Student: The target is mycothiol acetyltransferase from Actinomadura, and the chosen site looks awkward. It is crowded with arginines (Arg42, Arg79, Arg87, Arg150, Arg151), yet Glu45, Glu80 and Asp146 sit among them, with greasy patches at Pro147, Pro148 and Val149. A binder needs acids, bases and nonpolar side chains, each in the right place. The sequences are:
Target: MTAPPPGLRLRALAPGDLGWVISRNGALYAAECGWDETYEARVAEVLSTYVVNRDPARADGWIAELDGERAGAVFCSPREGDVAQLRMLHVEPFARGAGVGAALIDACLTFARQAGYREIALWTTALQRAAIRLYERAGFRLTTEDPPVRRFGDVIHGQLWTRPL
Starting binder: MSLREEILERFLRFLDAEILPKVVVDFKEVGSVEDAMDGRRSEVFDAMERIFDELGLGDEDERIEMTSELYEERRRLVEEKLRELGLI

Predicted starting complex, target first:
């Protein structure tokens, strides 16, 4: 991709964006997967920790705007040692199919590479098929499947996806 | 000792021996104990599966419930050890 999609802009988080990300993740996963409020609570915990403990050299986050409207987000944070973690990728329904997810993933990968990580990981569920296609195109491969576990009011089949940097 | 109690005891020994030392190294960089524990998710699940196999817990529904219980408890158990060590 040699040019960004028309009307697409990535920017740093500003006050108010964390709350938006928390709310949107809670609402979208409830509507699309039937997950309960404990998922939203976990998202809030992750993002609160990110802000309070962030080292800018090792962690960053991006808001996508499409035609001036917030369209999605993604975060990069340390996982362990020289391994980064891609977290909290979401794309708003109105913005799907416009290259927003790919742009967010690319920003995360570019940051992780520049920060000196050797590998990047993400956790997802098997039901997130559209996201999985984006991850595959970005060079991620399925590394591990979790046993079924009850979380968020559901029985979840978690997956770890990884790629070299 | 009940099967559940024996599973929990072996899981606690695993956490203490294999997970706690790694979390001690990692948790300040990754931002929290929960995030450091999440980085070890595969190791934790593998340990549960080995414990269940060794103790003869074969029923799928019982394994899901026990996995869910141990996974929910894992953070609290590690945090308690960290507090005992004065690290949080």
């Amino acid at each position: 991709m040699t040019a960004p999609p028309p009307g697409l802009r990535l920017r740093a988080l500003a006050p108010g964006d964390l709350g938006w990300v928390i709310s949107r993740n809670g609402a979208l996963y409830a509507a699309e997967c039937g997950w309960d409020e404990t998922y939203e609570a976990r998202v809030a915990e992750v993002l609160s920790t990110y802000v309070v403990n962030r080292d800018p050299a090792r962690a960053d986050g991006w808001i996508a705007e499409l035609d001036g409207e917030r369209a999605g987000a993604v975060f990069c944070s340390p996982r362990e040692g020289d391994v980064a973690q891609l977290r909290m990728l979401h794309v708003e329904p109105f913005a799907r199919g416009a290259g927003v997810g790919a742009a967010l993933i690319d920003a995360c990968l570019t940051f992780a590479r520049q920060a000196g990580y050797r590998e990047i990981a993400l956790w997802t569920t098997a039901l997130q098929r559209a996201a999985i296609r984006l991850y595959e195109r970005a060079g991620f491969r399925l590394t591990t499947e979790d046993p079924p576990v009850r979380r968020f009011g559901d029985v979840i089949h978690g997956q770890l996806w990884t790629r070299p940097l | 000792m009940s099967l559940r109690e024996e599973i929990l005891e072996r899981f606690l020994r695993f956490l203490d021996a294999e997970i706690l030392p790694k979390v001690v190294v990692d948790f300040k960089e990754v931002g929290s104990v929960e995030d450091a524990m999440d980085g070890r998710r595969s190791e934790v699940f593998d340990a549960m599966e080995r414990i269940f196999d060794e103790l003869g817990l074969g029923d799928e529904d019982e394994r899901i419930e026990m996995t869910s219980e141990l996974y929910e408890e894992r953070r609290r158990l590690v945090e308690e050890k960290l507090r005992e060590l004065g690290l949080i």

Tutor: The binder has 88 residues, and three of its helices supply nearly all the contacts. Both the poses and the verdicts we discuss are computed; nothing here has been measured. The starting binder is the first current lead.

Student: Take E29I+E65D+S68T+R75K. On helix 1, Glu29 pairs with target Arg58 and rests on Pro78. On helix 3, Glu65 pairs with Arg150, Ser68's side chain hydrogen-bonds to Arg150's backbone, and Arg75 pairs with Glu45. Sort this mutant into one of three bins: stronger binder, weaker binder, or no change.

Tutor: Weaker binder, by prediction, so the lead stays. Asp65 and Thr68 keep their contacts with Arg150, but Ile29 only grazes Pro78 and Gly81, and Lys75 has no steady partner. Losing two salt bridges probably outweighs a new one between binder Arg41 and target Asp146, though the four mutations can't be separated.

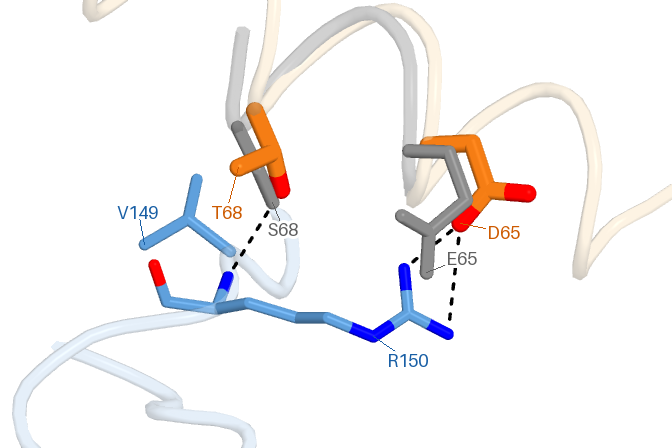
S68T and E65D beside target Val149 and Arg150, with old side chains gray, new ones orange and target residues blue. The close-ups each come from a single predicted structure, whose polar contacts are dashed; only those that persist from model to model count as bonds in the text.

Student: Next is G31R+E34D+G39Y+S42K. Gly31, in the loop after helix 1, gives a backbone hydrogen bond to Asn53. The rest are on helix 2: Glu34 packs against and pairs with Arg42, Gly39 makes a backbone hydrogen bond to Arg79, and Ser42 lightly touches Thr144 and Leu160. Where does it land relative to the current lead?

Tutor: Below it, the model predicts, so nothing carries forward. Yet the contacts look busy: Arg31 also packs on Asn53, Asp34 still pairs with Arg42 but sits near like-charged Glu45, Tyr39's side chain hydrogen-bonds to the backbone of Pro78 and Arg79, and Lys42 leans on Thr144. Two extra positive charges at an arginine-rich site may hurt, but the contacts don't prove it.

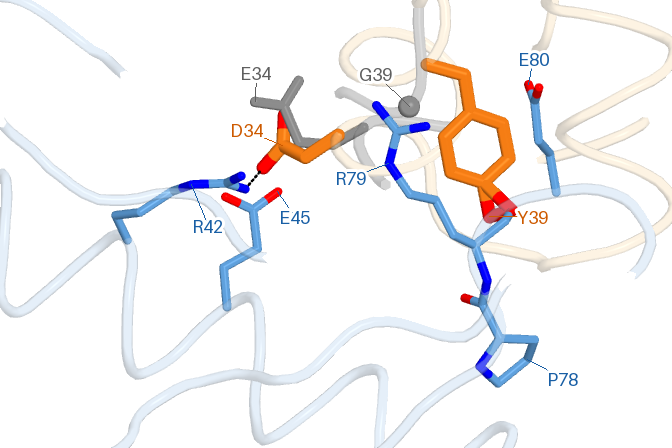
G39Y and E34D near target Arg42, Glu45, Pro78, Arg79 and Glu80.

Student: Now V25A+D26Q+G39V+S68T. On helix 1, Val25 has no steady target contact and Asp26 sits near like-charged Glu80. Gly39 and Ser68 are as before. Quick question: does this make the binder bind the target better?

Tutor: Yes, predicted binding goes up, and all four mutations enter the current lead. Gln26's side chain now hydrogen-bonds to Arg79's backbone, Val39 packs on Arg79 and Glu80, and Thr68 keeps the contacts serine had. Ala25 still touches nothing. Elsewhere, Asp38 switches its salt bridge from Arg42 to Arg79, and Arg41 pairs with Asp146. Removing a negative charge near Glu80 is a plausible help, but the gain belongs to the group.

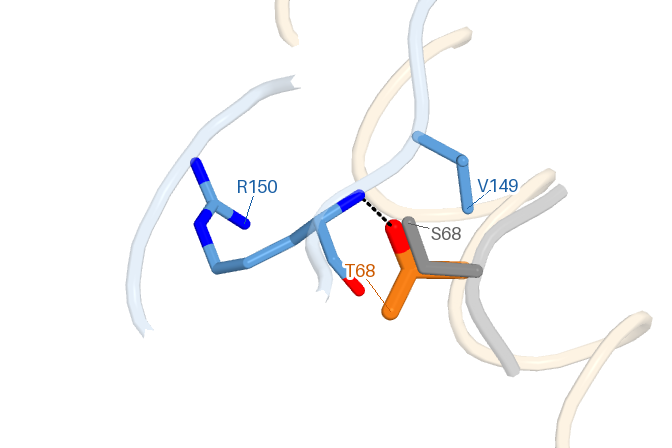
S68T beside target Val149 and Arg150.

Student: From that lead, E29P+V39I+R40I+F45D. Glu29 now barely reaches Arg58 and Gly81. On helix 2, Val39 covers Arg79 and Glu80, Arg40 pairs with Glu80, and Phe45 packs on Asp146 and Pro147. Which bin: stronger, weaker, or no change?

Tutor: Weaker, and by a large predicted margin. The model can't place this mutant reliably, so there are no new contacts to read. F45D puts a negative charge where the old ring lay against Asp146, which likely hurts, but any of the four could contribute.

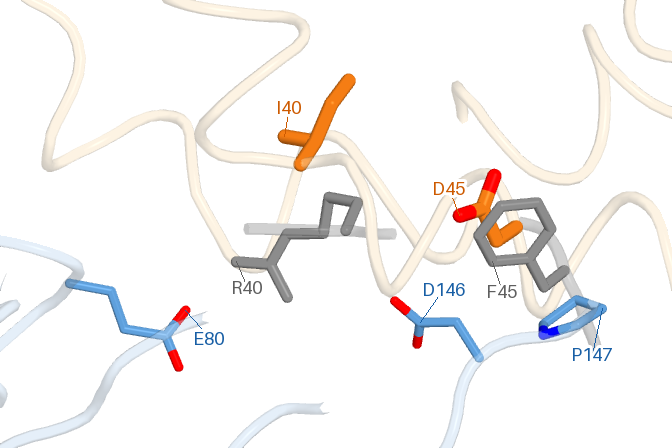
F45D and R40I near target Glu80, Asp146 and Pro147.

Student: A single mutation, E49A. Glu49 is farther along helix 2 and only brushes Pro147. Where does it land against the current lead?

Tutor: On par, by prediction, and the lead is unchanged. Ala49 makes no steady contact. Little was touching the target there, so there was probably little to lose.

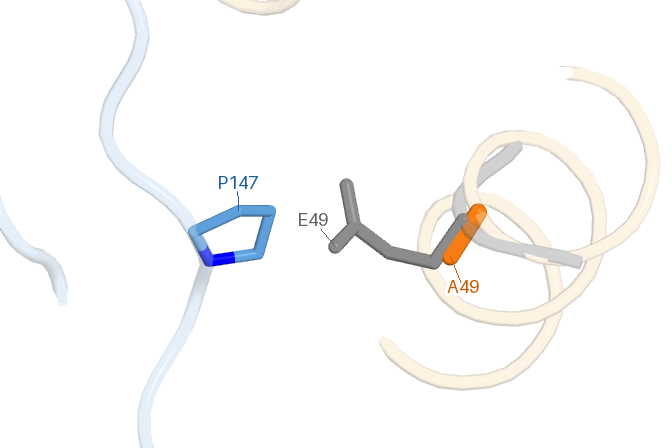
E49A near target Pro147.

Student: What about E65W? Glu65, on helix 3, forms a salt bridge with Arg150. Does the swap improve binding?

Tutor: No, it is predicted to bind far worse, and the lead keeps glutamate. Trp65 does pack on Arg150, but Val39 loses its packing on Arg79. Tryptophan has no negative charge to offer Arg150, which is a likely part of the cost.

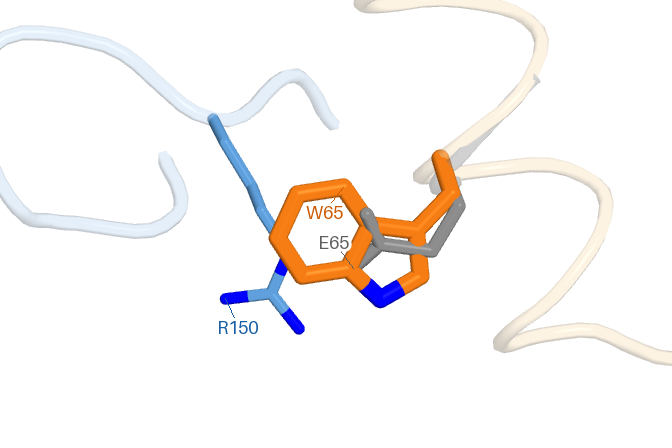
E65W beside target Arg150.

Student: E34P, then. Glu34, near the start of helix 2, packs on Arg42. Stronger, weaker, or unchanged?

Tutor: Much weaker, in the model's estimate, so it is set aside. Pro34 has no steady target contact, and Ile64 on helix 3 loses Val155. Proline is rigid and often fits poorly in a helix, which may be the trouble.

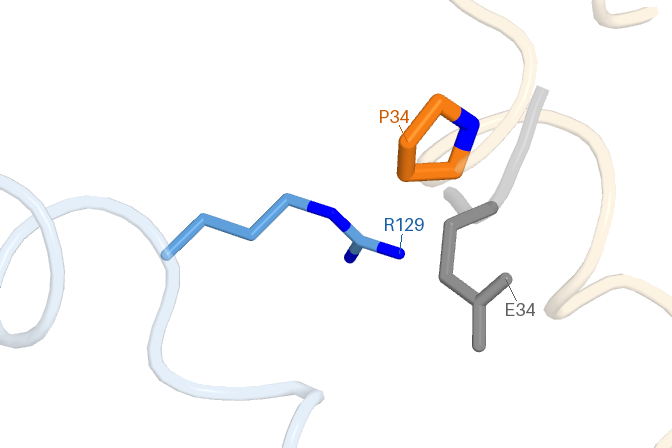
E34P near target Arg129, with the old binder laid onto the new pose.

Student: And R40F? Arg40, on helix 2, has that salt bridge with Glu80. Above the lead, below it, or level?

Tutor: Far below, as predicted, and the lead keeps arginine. No trustworthy pose comes out, so Phe40's contacts are unknown. Phenylalanine can't supply the positive charge that answered Glu80, which is the likely reason.

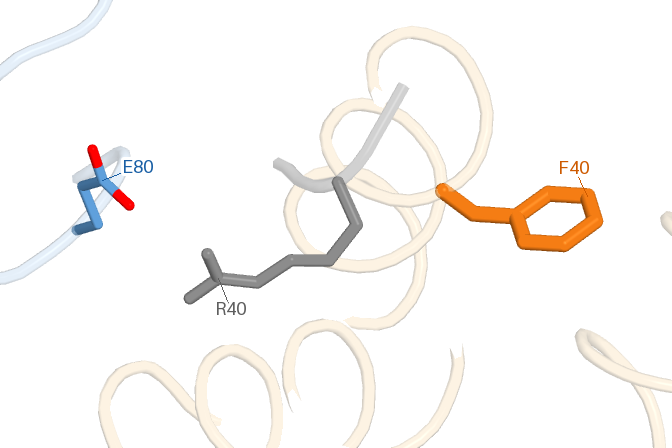
R40F near target Glu80.

Student: Four at once: D35F+F45Q+E65N+Y71F. Asp35 on helix 2 pairs with Arg42 and Arg87, and Phe45 packs on Asp146 and Pro147. On helix 3, Glu65 pairs with Arg150 and Tyr71 packs on Arg151. Does the mutant bind better?

Tutor: No, predicted binding drops sharply, and the lead stands. Phe35 packs on Val46, Ser77 and Arg87; Gln45 still packs on Asp146 and Pro147, and its side chain hydrogen-bonds to Pro147's backbone; Asn65 hydrogen-bonds to Arg150; Phe71 moves to Val149. Two acids that paired with arginines are gone, a likely cost, though the blame can't be divided.

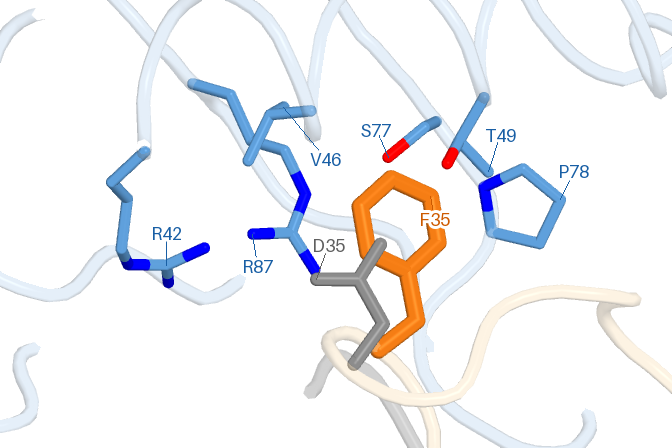
D35F near target Arg42, Val46, Thr49, Ser77, Pro78 and Arg87.

Student: S32M is next. Ser32, in the loop before helix 2, packs on Thr49. Which of the three bins?

Tutor: Weaker binder, by a wide predicted margin, so serine stays. The binder settles in a different pose, and Met32 finds no steady contact. Methionine is bulkier and nonpolar, so it may not suit the spot serine filled.

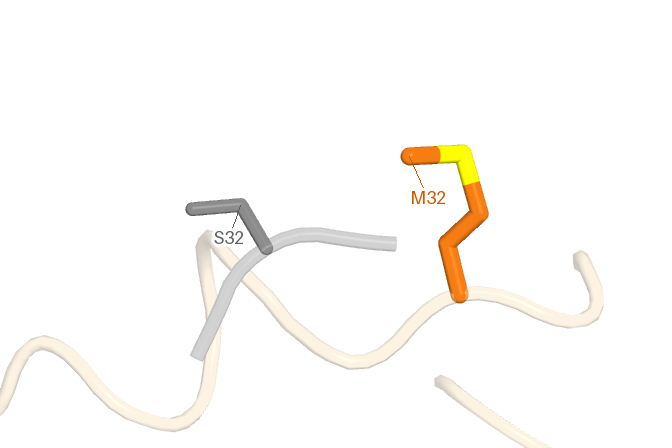
S32M, with the old binder laid onto the new pose and no target residue close enough to be drawn.

Student: V39Y alone? Val39 packs on Arg79 and Glu80. Where does it fall relative to the lead?

Tutor: Below it, according to the prediction, and valine remains. Tyr39 packs only on Glu80. Nearby, Asp38 loses its salt bridge with Arg79, while Ile64 loses Val155. The larger side chain probably disturbs its neighbors.

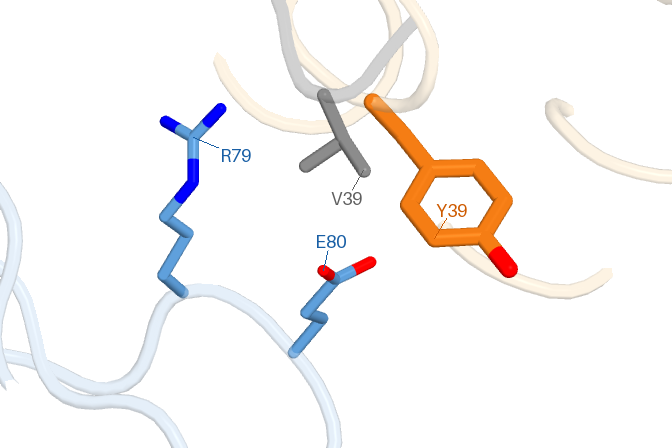
V39Y near target Arg79 and Glu80.

Student: Q26I+S32G+V39I+E49S. Gln26's side chain hydrogen-bonds to Arg79's backbone, Ser32 packs on Thr49, Val39 covers Arg79 and Glu80, and Glu49 brushes Pro147. Any better?

Tutor: No, it is expected to bind far worse, and none of the four is kept. The pose is too uncertain to give contacts. Isoleucine can't make glutamine's side-chain hydrogen bond, which may matter, but the group hides each mutation's share.

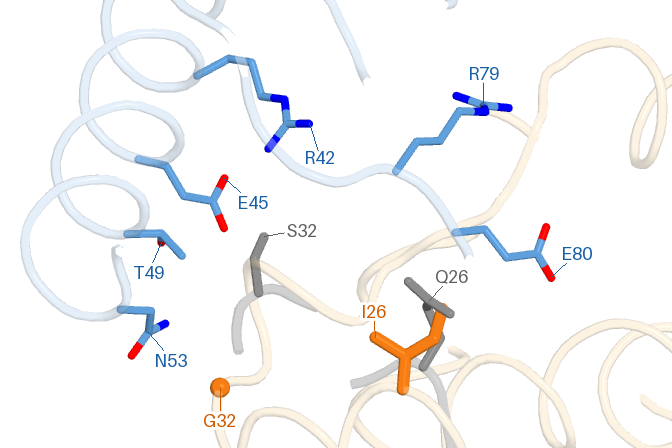
Q26I and S32G, laid onto the earlier design's pose, near target Arg42, Glu45, Thr49, Asn53, Arg79 and Glu80.

Student: Another group: G31L+V39R+I64M+Y71L. Gly31 lightly touches Thr49 and Asn53, Val39 packs on Arg79 and Glu80, Ile64 on Pro148 and Val155, and Tyr71 on Arg151. Stronger, weaker, or no change?

Tutor: Weaker, by prediction, so the lead holds. Leu31 packs on Tyr50 and Asn53, Arg39's side chain hydrogen-bonds to Arg79's backbone, Met64 adds Arg150, and Leu71 packs on Val149. However, Gln26 loses its hydrogen bond to Arg79 and Val30 its backbone one to Asn53. Those losses may contribute, but the contacts don't settle it.

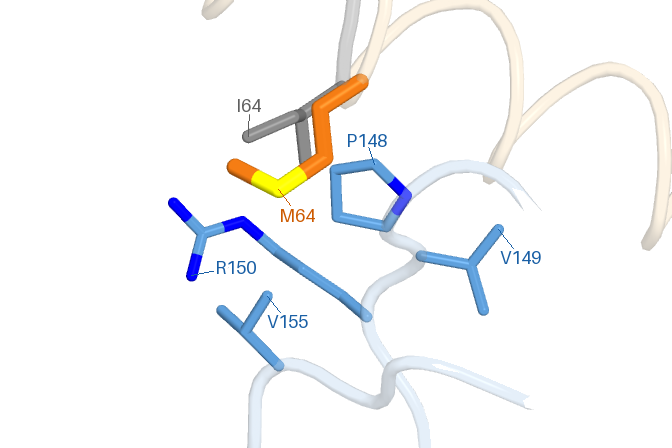
I64M near target Pro148, Val149, Arg150 and Val155.

Student: R74F: Arg74 is on helix 3 with no steady target contact. Where does the mutant land?

Tutor: Above the lead, the model predicts, so F74 joins it. Phe74 doesn't touch the target either, and Tyr71 even stops packing on Arg151. The contacts don't explain the gain; having one less positive charge near so many arginines is only a possibility.

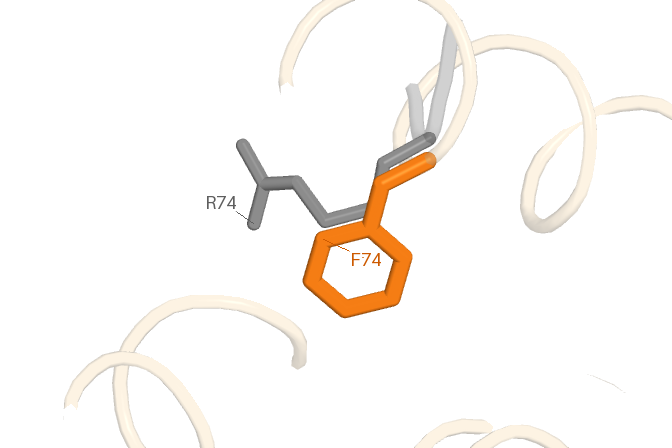
R74F, with no target residue close enough to be drawn.

Student: In this newer lead, Glu65 barely touches Arg150. Does E65D help binding?

Tutor: No, the prediction is worse binding, and glutamate stays. Oddly, Asp65 does form a salt bridge with Arg150, and Ile64 packs there too. Aspartate has the same charge on a shorter side chain, but the contacts don't show why that costs anything.

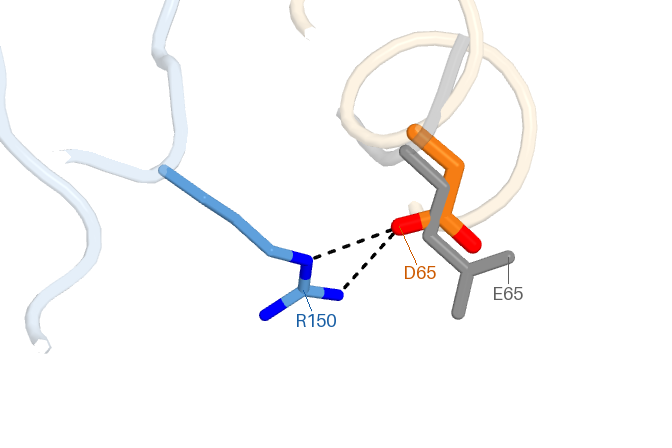
E65D beside target Arg150.

Student: Back to position 34, with E34Y. Glu34 now packs on Arg42 and pairs with Arg151. Which bin?

Tutor: No change, by prediction, so the lead keeps glutamate. Tyr34 packs on Arg42 and Val46. Asp35 loses its salt bridge with Arg42, while Ser32 packs on Thr49. An aromatic ring can pack well on arginine, which may make up for the missing charge.

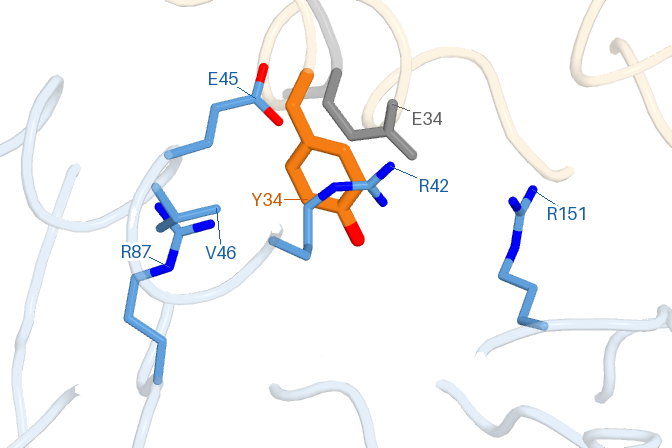
E34Y near target Arg42, Glu45, Val46, Arg87 and Arg151.

Student: And S32N? In this lead, Ser32 only grazes Thr49. Above, below, or level?

Tutor: Level, in the model's view, and serine stays. Asn32 hydrogen-bonds to Arg42 and Thr49 and packs on Glu45. But Glu34, while pairing with Arg42, also comes near like-charged Glu45, and Arg41 loses its packing on Asp146. Gains and losses may cancel.

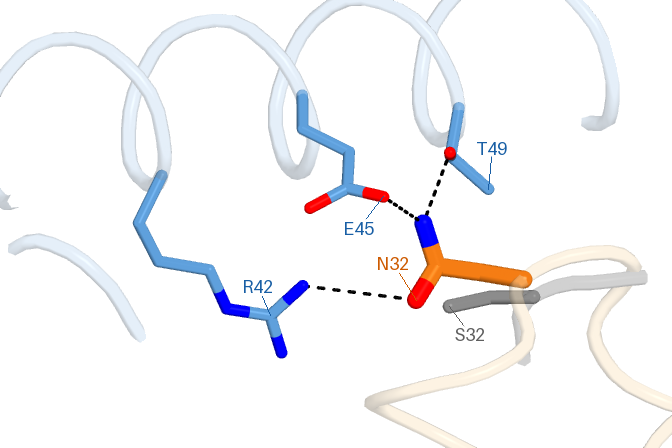
S32N near target Arg42, Glu45 and Thr49.

Student: One more group: E29I+E34R+D35T+V39L. Glu29 barely touches Gly81, Glu34 packs on Arg42 and pairs with Arg151, Asp35 pairs with Arg42 and Arg87, and Val39 packs on Arg79 and Glu80. Is binding better?

Tutor: No, predicted binding is far worse, and the lead is untouched. Arg34 sits near like-charged Arg151, Thr35 has just a hydrogen bond to Arg42, Leu39 packs only on Arg79, and Ile29 has no steady contact. Swapping acids for a base and a neutral residue beside arginines likely hurts, though the shares are unknown.

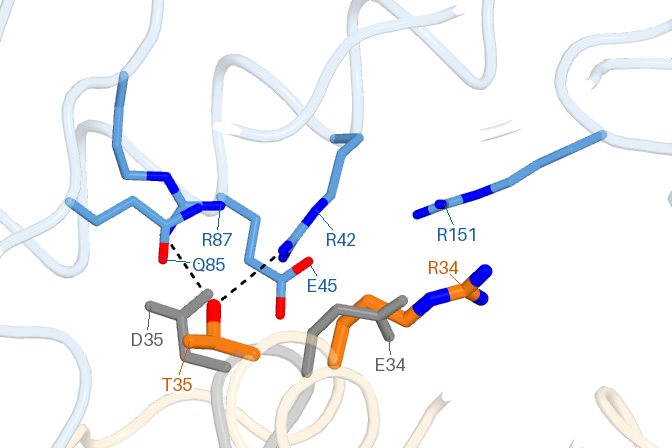
E34R and D35T near target Arg42, Glu45, Gln85, Arg87 and Arg151.

Student: So which design finishes as the overall best?

Tutor: The lead carrying V25A+D26Q+G39V+S68T+R74F, predicted to bind better than the starting binder. Whether it truly binds is unknown.
Final binder: MSLREEILERFLRFLDAEILPKVVAQFKEVGSVEDAMDVRRSEVFDAMERIFDELGLGDEDERIEMTTELYEEFRRLVEEKLRELGLI

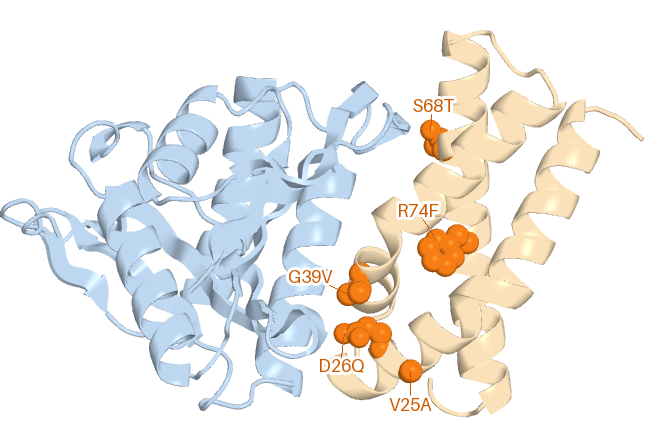
The whole final complex, target pale blue and binder pale orange, with side chains that differ from the start as orange spheres.

Student: What does this target want from a binder, then?

Tutor: The predictions favor matching each charge locally. Helix 2 carries much of the interface. Keep acids at 35 and 38 for the arginines; both groups that replaced Asp35 fell far, though never on its account alone. Keep Arg40 for Glu80, since phenylalanine alone was very costly. Arg41 facing Asp146 was never varied.

Position 39 favors valine: tyrosine alone was worse, and isoleucine, leucine and arginine appeared only in groups that lost. Position 34 accepts glutamate or tyrosine, but not proline. In the loop, position 32 tolerates serine or asparagine, but not methionine.

For the greasy patches, keep Phe45 and Ile64 as nonpolar packers, with the caution that they changed only within groups. On helix 3, keep glutamate at 65, where aspartate and tryptophan each lost alone, and a small hydroxyl side chain at 68 for Arg150's backbone. Arg75 suits Glu45, though lysine was tried only in a group.

Position 49 looks free to change, and Phe74 helps for reasons the contacts don't show. Above all, avoid proline at 34, lost charge at 40, and the assumption that more contacts mean a better binder: several busy interfaces here were predicted to be worse.